# Designing a minibinder against flagellar protein FliT

The target is the flagellar protein FliT from Pseudomonadota, possibly a single domain of it.

Target sequence: MTSNEMLSTYEALSELTSTMLAAARQGEWDEVASLEARCRDHIGNLQQSGPIALDEREQRAKIAIVRAILQNDARIRALAEPRLHELQQRLSHTRQGQRGMKAYHAHRL

Starting binder sequence: MSLEKILKLLTYLLVILAFKANDGDPEEAFEYLKDTFKDDPELEKAFEKEKEEYKEAIEEIKKEQ

The two are predicted to dock like this:
């Protein structure tokens, strides 16, 4: 992998995570999952690559692109966590209601 | 795909990229994550809430190096 190919891979990840954020804001979580799978392909390519020499300009570009990706990732997570927590609360209230009903019935004579 | 699985995959993505940005140094990767989020109060708050999850993911990825 060349330095240009590595930087292009980071740029593709940045574009994917921007698209994922837009999808998450619209509640399109299946689309987020599809785009994340494409991110994993790019991550695999980066992980298989050995050390690549970057000049000072290329290093600054990589750091900036990665920061943008991480900020988008965190924004997606911030949208996902309240929705997951809400769904878990709904399931917990159902289970807690059923457990309360079971315990109540078990103590009735 | 469940939201719980999406969140785990997003955490893994984030930590792997932090590692790659810091030449595989786990302490530098964690500080990089912290520094990345410090200038946005909402992201900083989310980071503090989830930082133990990030530390666990860093340790998991460190074992695979």
């Amino acid at each position: 992998m060349t330095s240009n190919e590595m930087l292009s891979t980071y740029e593709a990840l940045s574009e994917l995570t921007s698209t994922m954020l837009a999808a998450a804001r619209q509640g399109e979580w299946d689309e987020v999952a599809s785009l994340e799978a494409r991110c994993r392909d790019h991550i695999g390519n980066l992980q298989q690559s050995g050390p690549i020499a970057l000049d000072e300009r290329e290093q600054r570009a990589k750091i900036a692109i990665v920061r943008a990706i991480l900020q988008n990732d965190a924004r997606i997570r911030a949208l996902a966590e309240p929705r997951l927590h809400e769904l878990q609360q709904r399931l917990s209230h159902t289970r807690q209601g059923q457990r309360g009903m079971k315990a109540y019935h078990a103590h009735r004579l | 795909m469940s939201l719980e699985k999406i969140l785990k995959l997003l955490t893994y993505l984030l930590v792997i990229l932090a590692f790659k940005a810091n030449d595989g140094d786990p302490e530098e990767a964690f500080e990089y994550l912290k520094d990345t989020f410090k200038d946005d109060p909402e992201l900083e708050k989310a980071f503090e809430k989830e930082k133990e999850e990030y530390k666990e993911a860093i340790e998991e990825i460190k074992k695979e190096q």

All structures and effects on binding are a model's predictions, presumably reasonable but never measured.

1. Each variant is compared with the reference, the best design so far, which at first is the starting binder. Tyr54, in the binder's third helix, only grazes the target's Arg77. What does asparagine in its place do? Prediction: The change is predicted to weaken binding and is dropped. The variant has no reliable modelled pose, and so faint an original contact does little to explain the result.

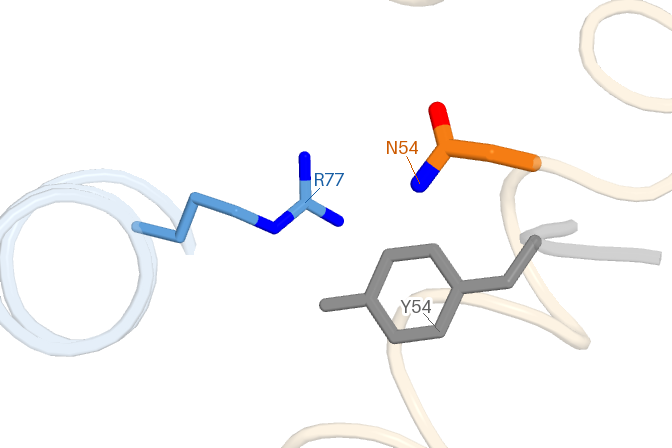
Asparagine in place of Tyr54, overlaid on the earlier design's pose near the target's Arg77, with the old side chain gray, the new one orange and target residues blue. Only one of the repeated predictions is pictured each time, with dashes for its possible hydrogen bonds; a bond that most other predictions lack is treated as absent in the text.

2. Leu33, in the binder's second helix, rests against the target's Leu70. How does glutamine in place of Leu33 fare? Prediction: It is predicted to be deleterious, so leucine stays. The model cannot place this variant with confidence, but a polar amide is plausibly a poor partner for a hydrophobic leucine.

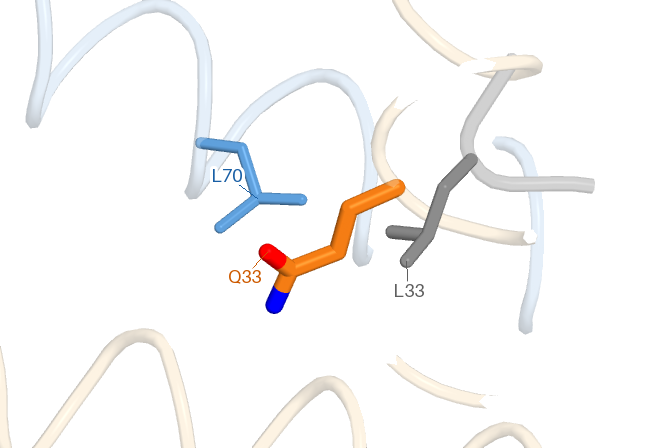
Glutamine in place of Leu33, with the target's Leu70.

3. In the binder's first helix, Leu10 lies against the target's Asp73, Ile76 and Arg77. What follows from glutamate in place of Leu10? Prediction: Binding is predicted to weaken, and the change is discarded. No dependable pose emerges. Burying a negative charge beside Ile76 and Asp73 probably costs more than pairing with Arg77 could repay.

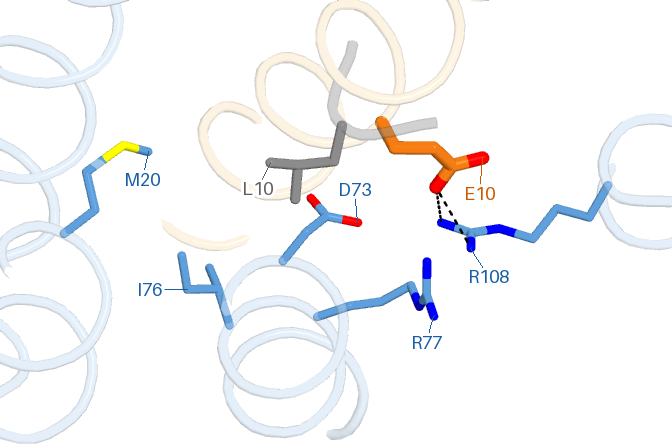
Glutamate in place of Leu10, with the target's Met20, Asp73, Ile76, Arg77 and Arg108.

4. On the same helix, the binder's Leu9 touches the target's Glu36, and Leu13 touches the target's Ile43. What happens with phenylalanine in place of Leu9 and alanine in place of Leu13? Prediction: The pair is predicted to be neutral and is not adopted. The pose is too uncertain to show whether both changes are harmless or one offsets the other.

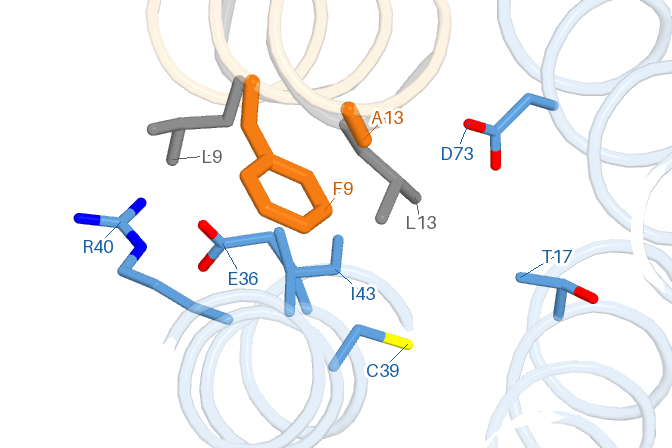
Phenylalanine in place of Leu9 and alanine in place of Leu13, with the target's Thr17, Glu36, Cys39, Arg40, Ile43 and Asp73.

5. Asp35, in the binder's second helix, forms a salt bridge with the target's Arg67. What is the effect of threonine in place of Asp35? Prediction: This change is predicted to be damaging, and aspartate remains. Without a trustworthy pose, the cause is unclear. Threonine lacks the charge, but its short, branched side chain also suits helices poorly, which may matter more.

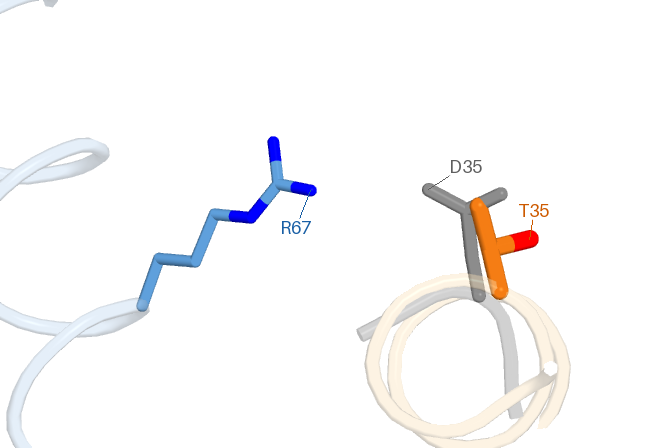
Threonine in place of Asp35, with the target's Arg67.

6. In the first helix, the binder's Glu4 lies on the target's Leu84, while Leu13 meets the target's Ile43. What comes of leucine in place of Glu4 together with arginine in place of Leu13? Prediction: The pair is predicted to strengthen binding greatly, and this variant becomes the reference. Leu4 gives Leu84 a nonpolar partner. Arg13 keeps Ile43, reaches the target's Met20 and Cys39, and forms a salt bridge with its Asp73. The binder's Ile6 and Thr36 also gain contacts with the target's Val32 and Gln71, respectively. Arginine's long stem and charged tip seem to suit this mixed surface, though neither change can be credited alone.

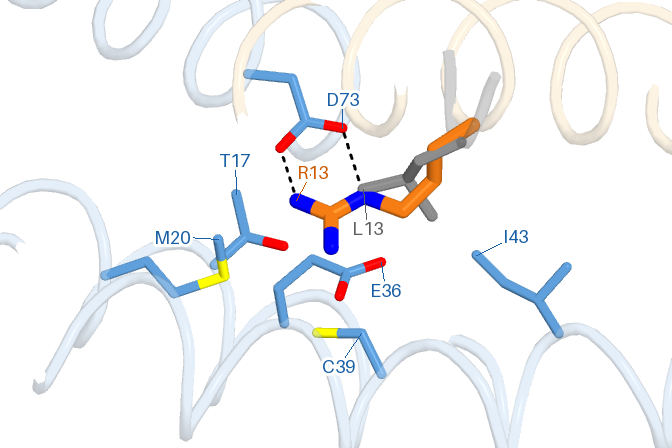
Arginine in place of Leu13, with the target's Thr17, Met20, Glu36, Cys39, Ile43 and Asp73.

7. Tyr12, in the binder's first helix, has no lasting contact with the target. Does glutamate in place of Tyr12 matter? Prediction: It is predicted to be beneficial and joins the reference. Glu12 makes no persistent contact either, but the binder's Arg13 gains a salt bridge with the target's Glu36. The effect may be indirect, or may reflect attraction to the target's nearby Arg40.

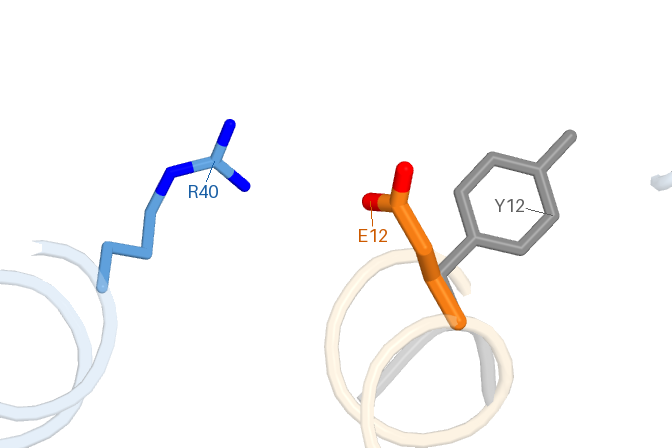
Glutamate in place of Tyr12, with the target's Arg40.

8. The binder's Tyr32, in the second helix, lies along the target's Ile63, Val66, Arg67 and Leu70 and hydrogen-bonds to the backbone of Ile63 and Arg67. The binder's Asp35 pairs with Arg67. How does the design respond to tryptophan in place of Tyr32 and glutamine in place of Asp35? Prediction: Together they are predicted to weaken binding severely, and neither is kept. Trp32 still touches Ile63, Val66 and Leu70 but loses the hydrogen bonds, and Gln35 only brushes Arg67. Despite some new contacts elsewhere, the binder's Leu33 and Thr36 leave Leu70. The larger ring may displace the helix, although the two effects are not separated.

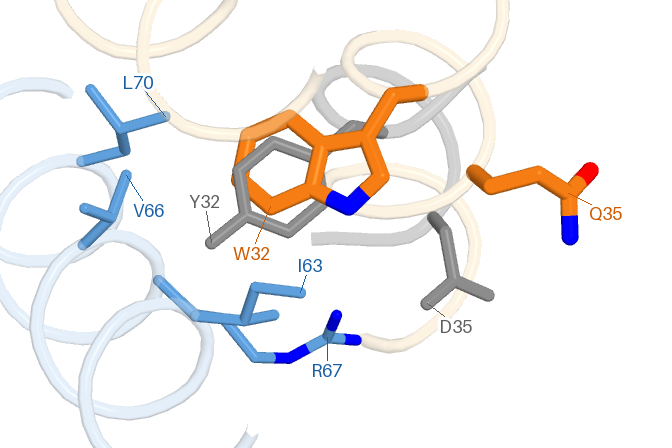
Tryptophan in place of Tyr32 and glutamine in place of Asp35, with the target's Ile63, Val66, Arg67 and Leu70.

9. Lys5, early in the binder's first helix, makes no consistent target contact. What does reversing its charge, with glutamate in place of Lys5, do? Prediction: The reversal is predicted to be tolerated, leaving the reference as it is. Glu5 also stays clear of the target, which probably explains the indifference despite small shifts in contacts elsewhere.

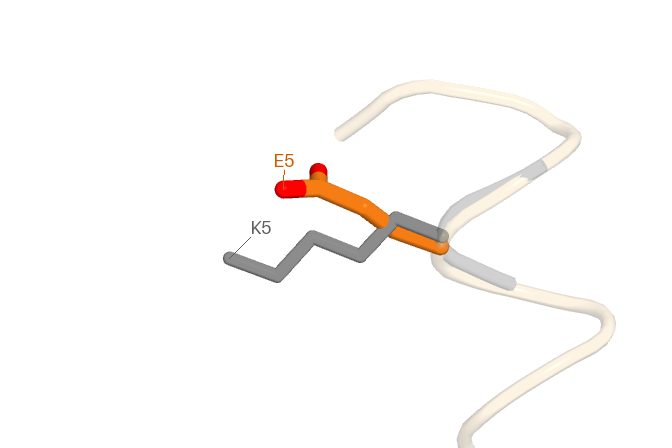
Glutamate in place of Lys5, with no target residue close enough to be drawn.

10. The binder's Leu7, in the first helix, sits among the target's Arg77, Ala80, Glu81 and Leu84. What results from glycine in place of Leu7? Prediction: The change is predicted to be highly deleterious and is rejected. Gly7 scarcely reaches Arg77, and salt bridges from the binder's Arg13 and Asp35 to the target's Glu36 and Arg67, respectively, disappear. Glycine probably leaves a cavity and loosens the helix.

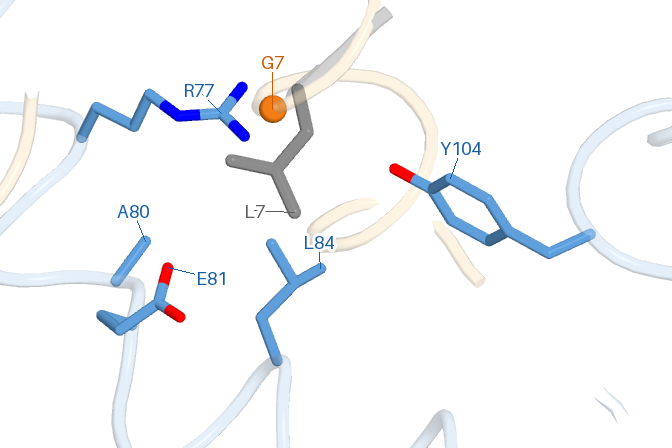
Glycine in place of Leu7, with the target's Arg77, Ala80, Glu81, Leu84 and Tyr104.

11. Glu56, in the binder's third helix, has no regular partner on the target. How does alanine in place of Glu56 compare? Prediction: Binding is predicted to stay much the same, and the reference stands. Ala56 likewise makes no stable contact, so this position seems to contribute little to the interface.

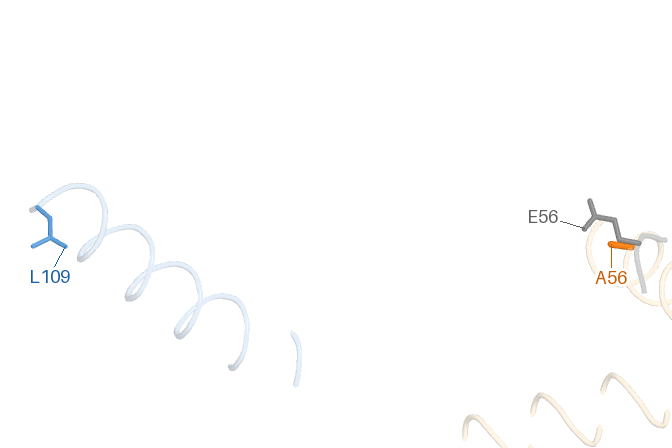
Alanine in place of Glu56, with the target's Leu109.

12. Leu14, in the binder's first helix, contacts the target's Leu70 and Asp73. What happens with methionine in place of Leu14? Prediction: Methionine is predicted to be strongly advantageous and is carried into the reference. It keeps both contacts and adds the target's Ala74, while the binder's Lys8 and Lys20 pick up the target's His107 and Gln47, respectively. A longer, unbranched and flexible side chain probably fits this surface more closely while remaining hydrophobic.

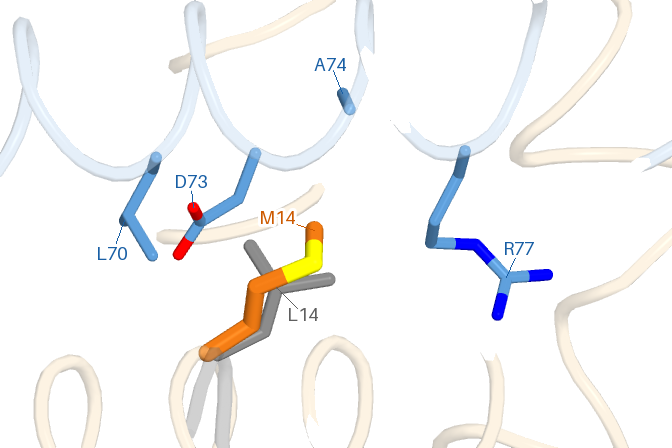
Methionine in place of Leu14, with the target's Leu70, Asp73, Ala74 and Arg77.

13. In the binder's third helix, Lys49 skims the target's Arg108. Its neighbor Glu50 forms salt bridges with the target's Arg77 and Arg108 but lies near the like-charged Glu81. What do glutamate in place of Lys49 and asparagine in place of Glu50 do? Prediction: The combination is predicted to be neutral and is set aside. Glu49 finds no lasting partner, and Asn50 gives up the salt bridges for a hydrogen bond to Glu81. Relief from repulsion may balance the lost attraction.

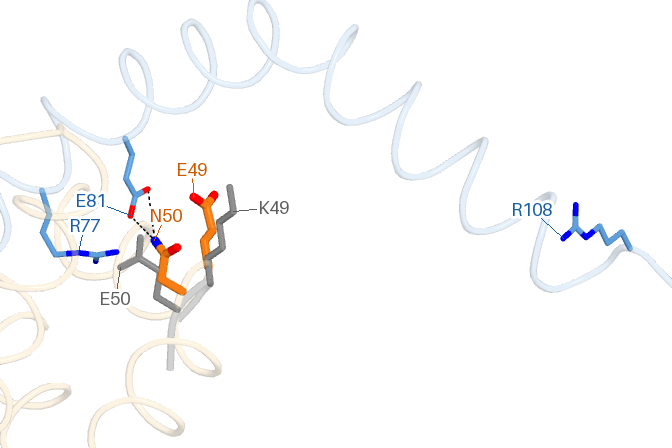
Glutamate in place of Lys49 and asparagine in place of Glu50, with the target's Arg77, Glu81 and Arg108.

14. The binder's Asp35 pairs with the target's Arg67, and its Glu50 with the target's Arg77 and Arg108. What about glutamine in place of Asp35 and aspartate in place of Glu50? Prediction: These changes are predicted to be tolerated, and the reference is retained. Gln35 hardly meets Arg67. The shorter Asp50 holds Arg77, loses Arg108 and remains near the target's Glu81, with which the binder's Lys49 now pairs. The bridge at position 35 thus looks dispensable, which points toward tryptophan as the problem in variant 8 without proving it.

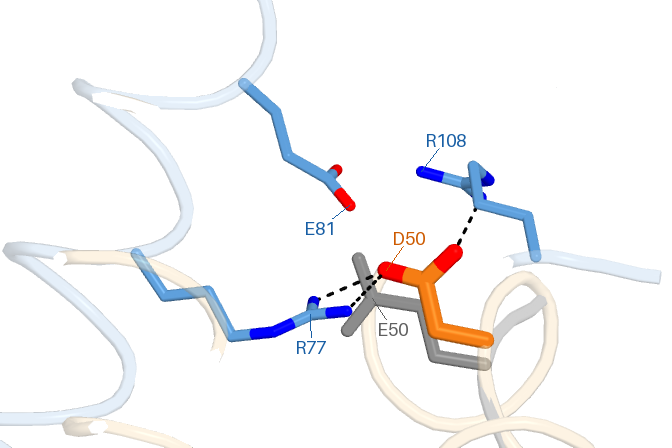
Aspartate in place of Glu50, with the target's Arg77, Glu81 and Arg108.

15. Leu3, at the start of the binder's first helix, nestles against the target's Trp29, Arg83 and Leu84. What is the outcome with phenylalanine in place of Leu3? Prediction: The swap is predicted to leave binding about the same, so leucine stays. Phe3 keeps those partners and adds the target's Ala80 and Leu87, while the binder's Ile6 loses the target's Val32. The patch appears to accept either hydrophobic residue, and wider contact need not bring a gain.

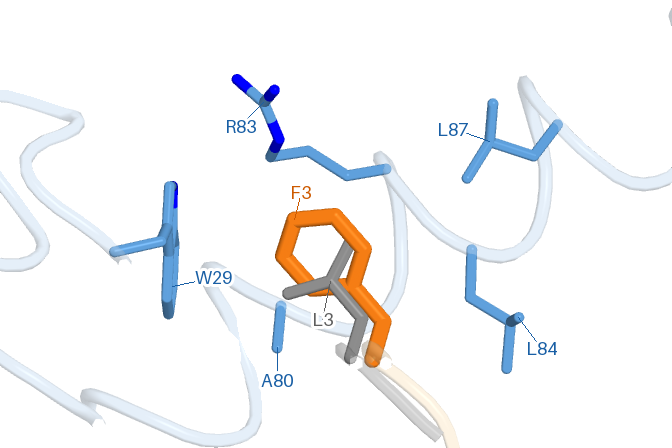
Phenylalanine in place of Leu3, with the target's Trp29, Ala80, Arg83, Leu84 and Leu87.

16. With Met14 now present, the binder's Leu7 still touches the target's Arg77, Ala80, Glu81 and Leu84, and its backbone hydrogen-bonds to Arg77. How does glycine in place of Leu7 fare in this setting? Prediction: It is again predicted to weaken binding, though less sharply, and is not kept. Gly7 retains only a glancing contact with Arg77. The binder's Leu3, Leu4 and Lys8 lose the target's Leu84, Tyr104 and His107, respectively, suggesting that Leu7 helps seat this end of the helix.

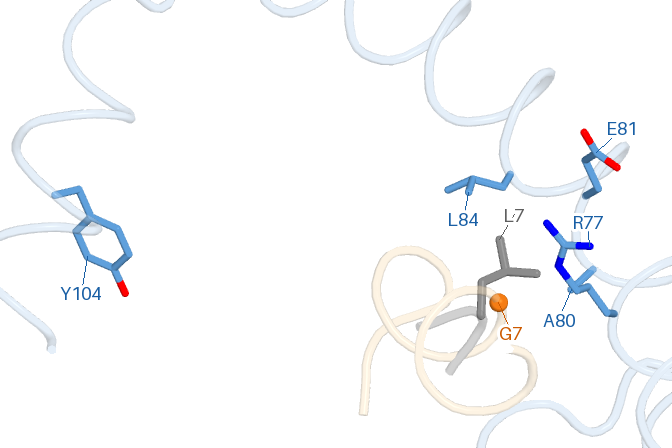
Glycine in place of Leu7 in the Met14 design, with the target's Arg77, Ala80, Glu81, Leu84 and Tyr104.

17. Further along the first helix, the binder's Leu17 lies against the target's Tyr10, Ile43 and Ile69. What follows from alanine in place of Leu17? Prediction: Alanine is predicted to be very damaging and is discarded. It loses those partners and comes only just within reach of the target's Val66 and Leu70. A methyl group is probably too small to fill this hydrophobic pocket.

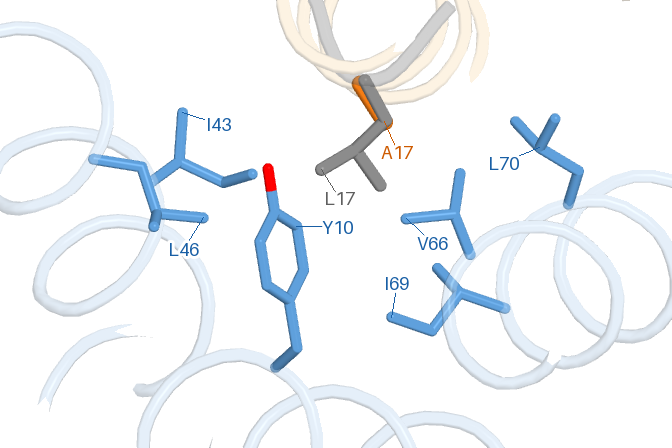
Alanine in place of Leu17, with the target's Tyr10, Ile43, Leu46, Val66, Ile69 and Leu70.

18. The binder's Glu50 bridges to the target's Arg77 and Arg108, close to its Glu81. What does asparagine in place of Glu50 do on its own? Prediction: The change is predicted to be neutral, and glutamate remains. As in variant 13, Asn50 exchanges the salt bridges for a hydrogen bond to Glu81. On a surface carrying both charges, an acid and an amide seem to serve about equally.

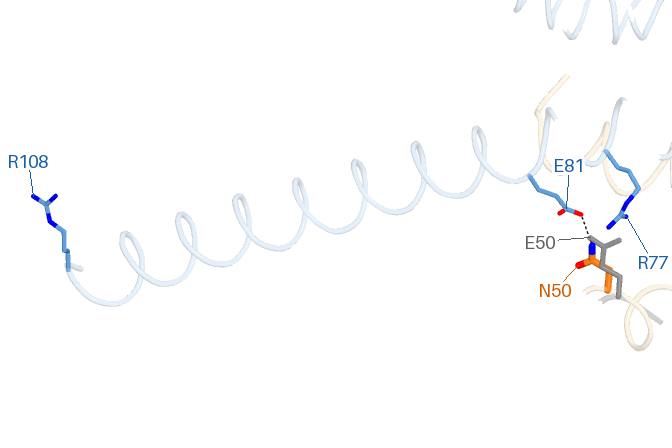
Asparagine in place of Glu50, with the target's Arg77, Glu81 and Arg108.

The best design overall is variant 12, with leucine in place of Glu4, glutamate in place of Tyr12, arginine in place of Leu13 and methionine in place of Leu14. Its interface is modelled with confidence, and it is predicted to bind far better than the starting design.

Final binder sequence: MSLLKILKLLTERMVILAFKANDGDPEEAFEYLKDTFKDDPELEKAFEKEKEEYKEAIEEIKKEQ

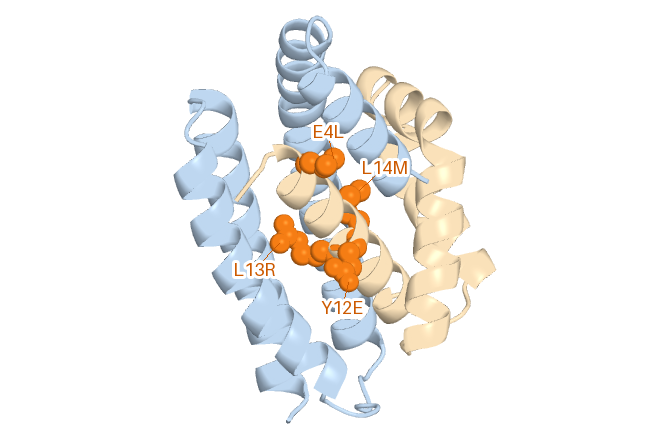
The whole final complex, with the target pale blue, the binder pale orange and the side chains that differ from the start as orange spheres.

Against FliT, the predictions favor a first helix that presents substantial hydrophobic side chains: leucine at binder position 7 by the target's Ala80 and Leu84, leucine at 10 by its Ile76, methionine at 14 by its Leu70 and Ala74, and leucine at 17 by its Tyr10, Ile43 and Ile69. They also favor the binder's Arg13, paired with the target's Asp73, in combination with Leu4, and glutamate over tyrosine at position 12. On the binder's second helix, Tyr32 and Leu33 are worth keeping against the target's Leu70, with tyrosine also hydrogen-bonding to the target's backbone.

Binder position 3 accepts leucine or phenylalanine, and positions 5, 50 and 56 tolerate the changes in charge tried there. The predictions argue against tiny side chains at 7 and 17, glutamate at 10, glutamine at 33, threonine at 35, asparagine at 54 and, less certainly, tryptophan at 32.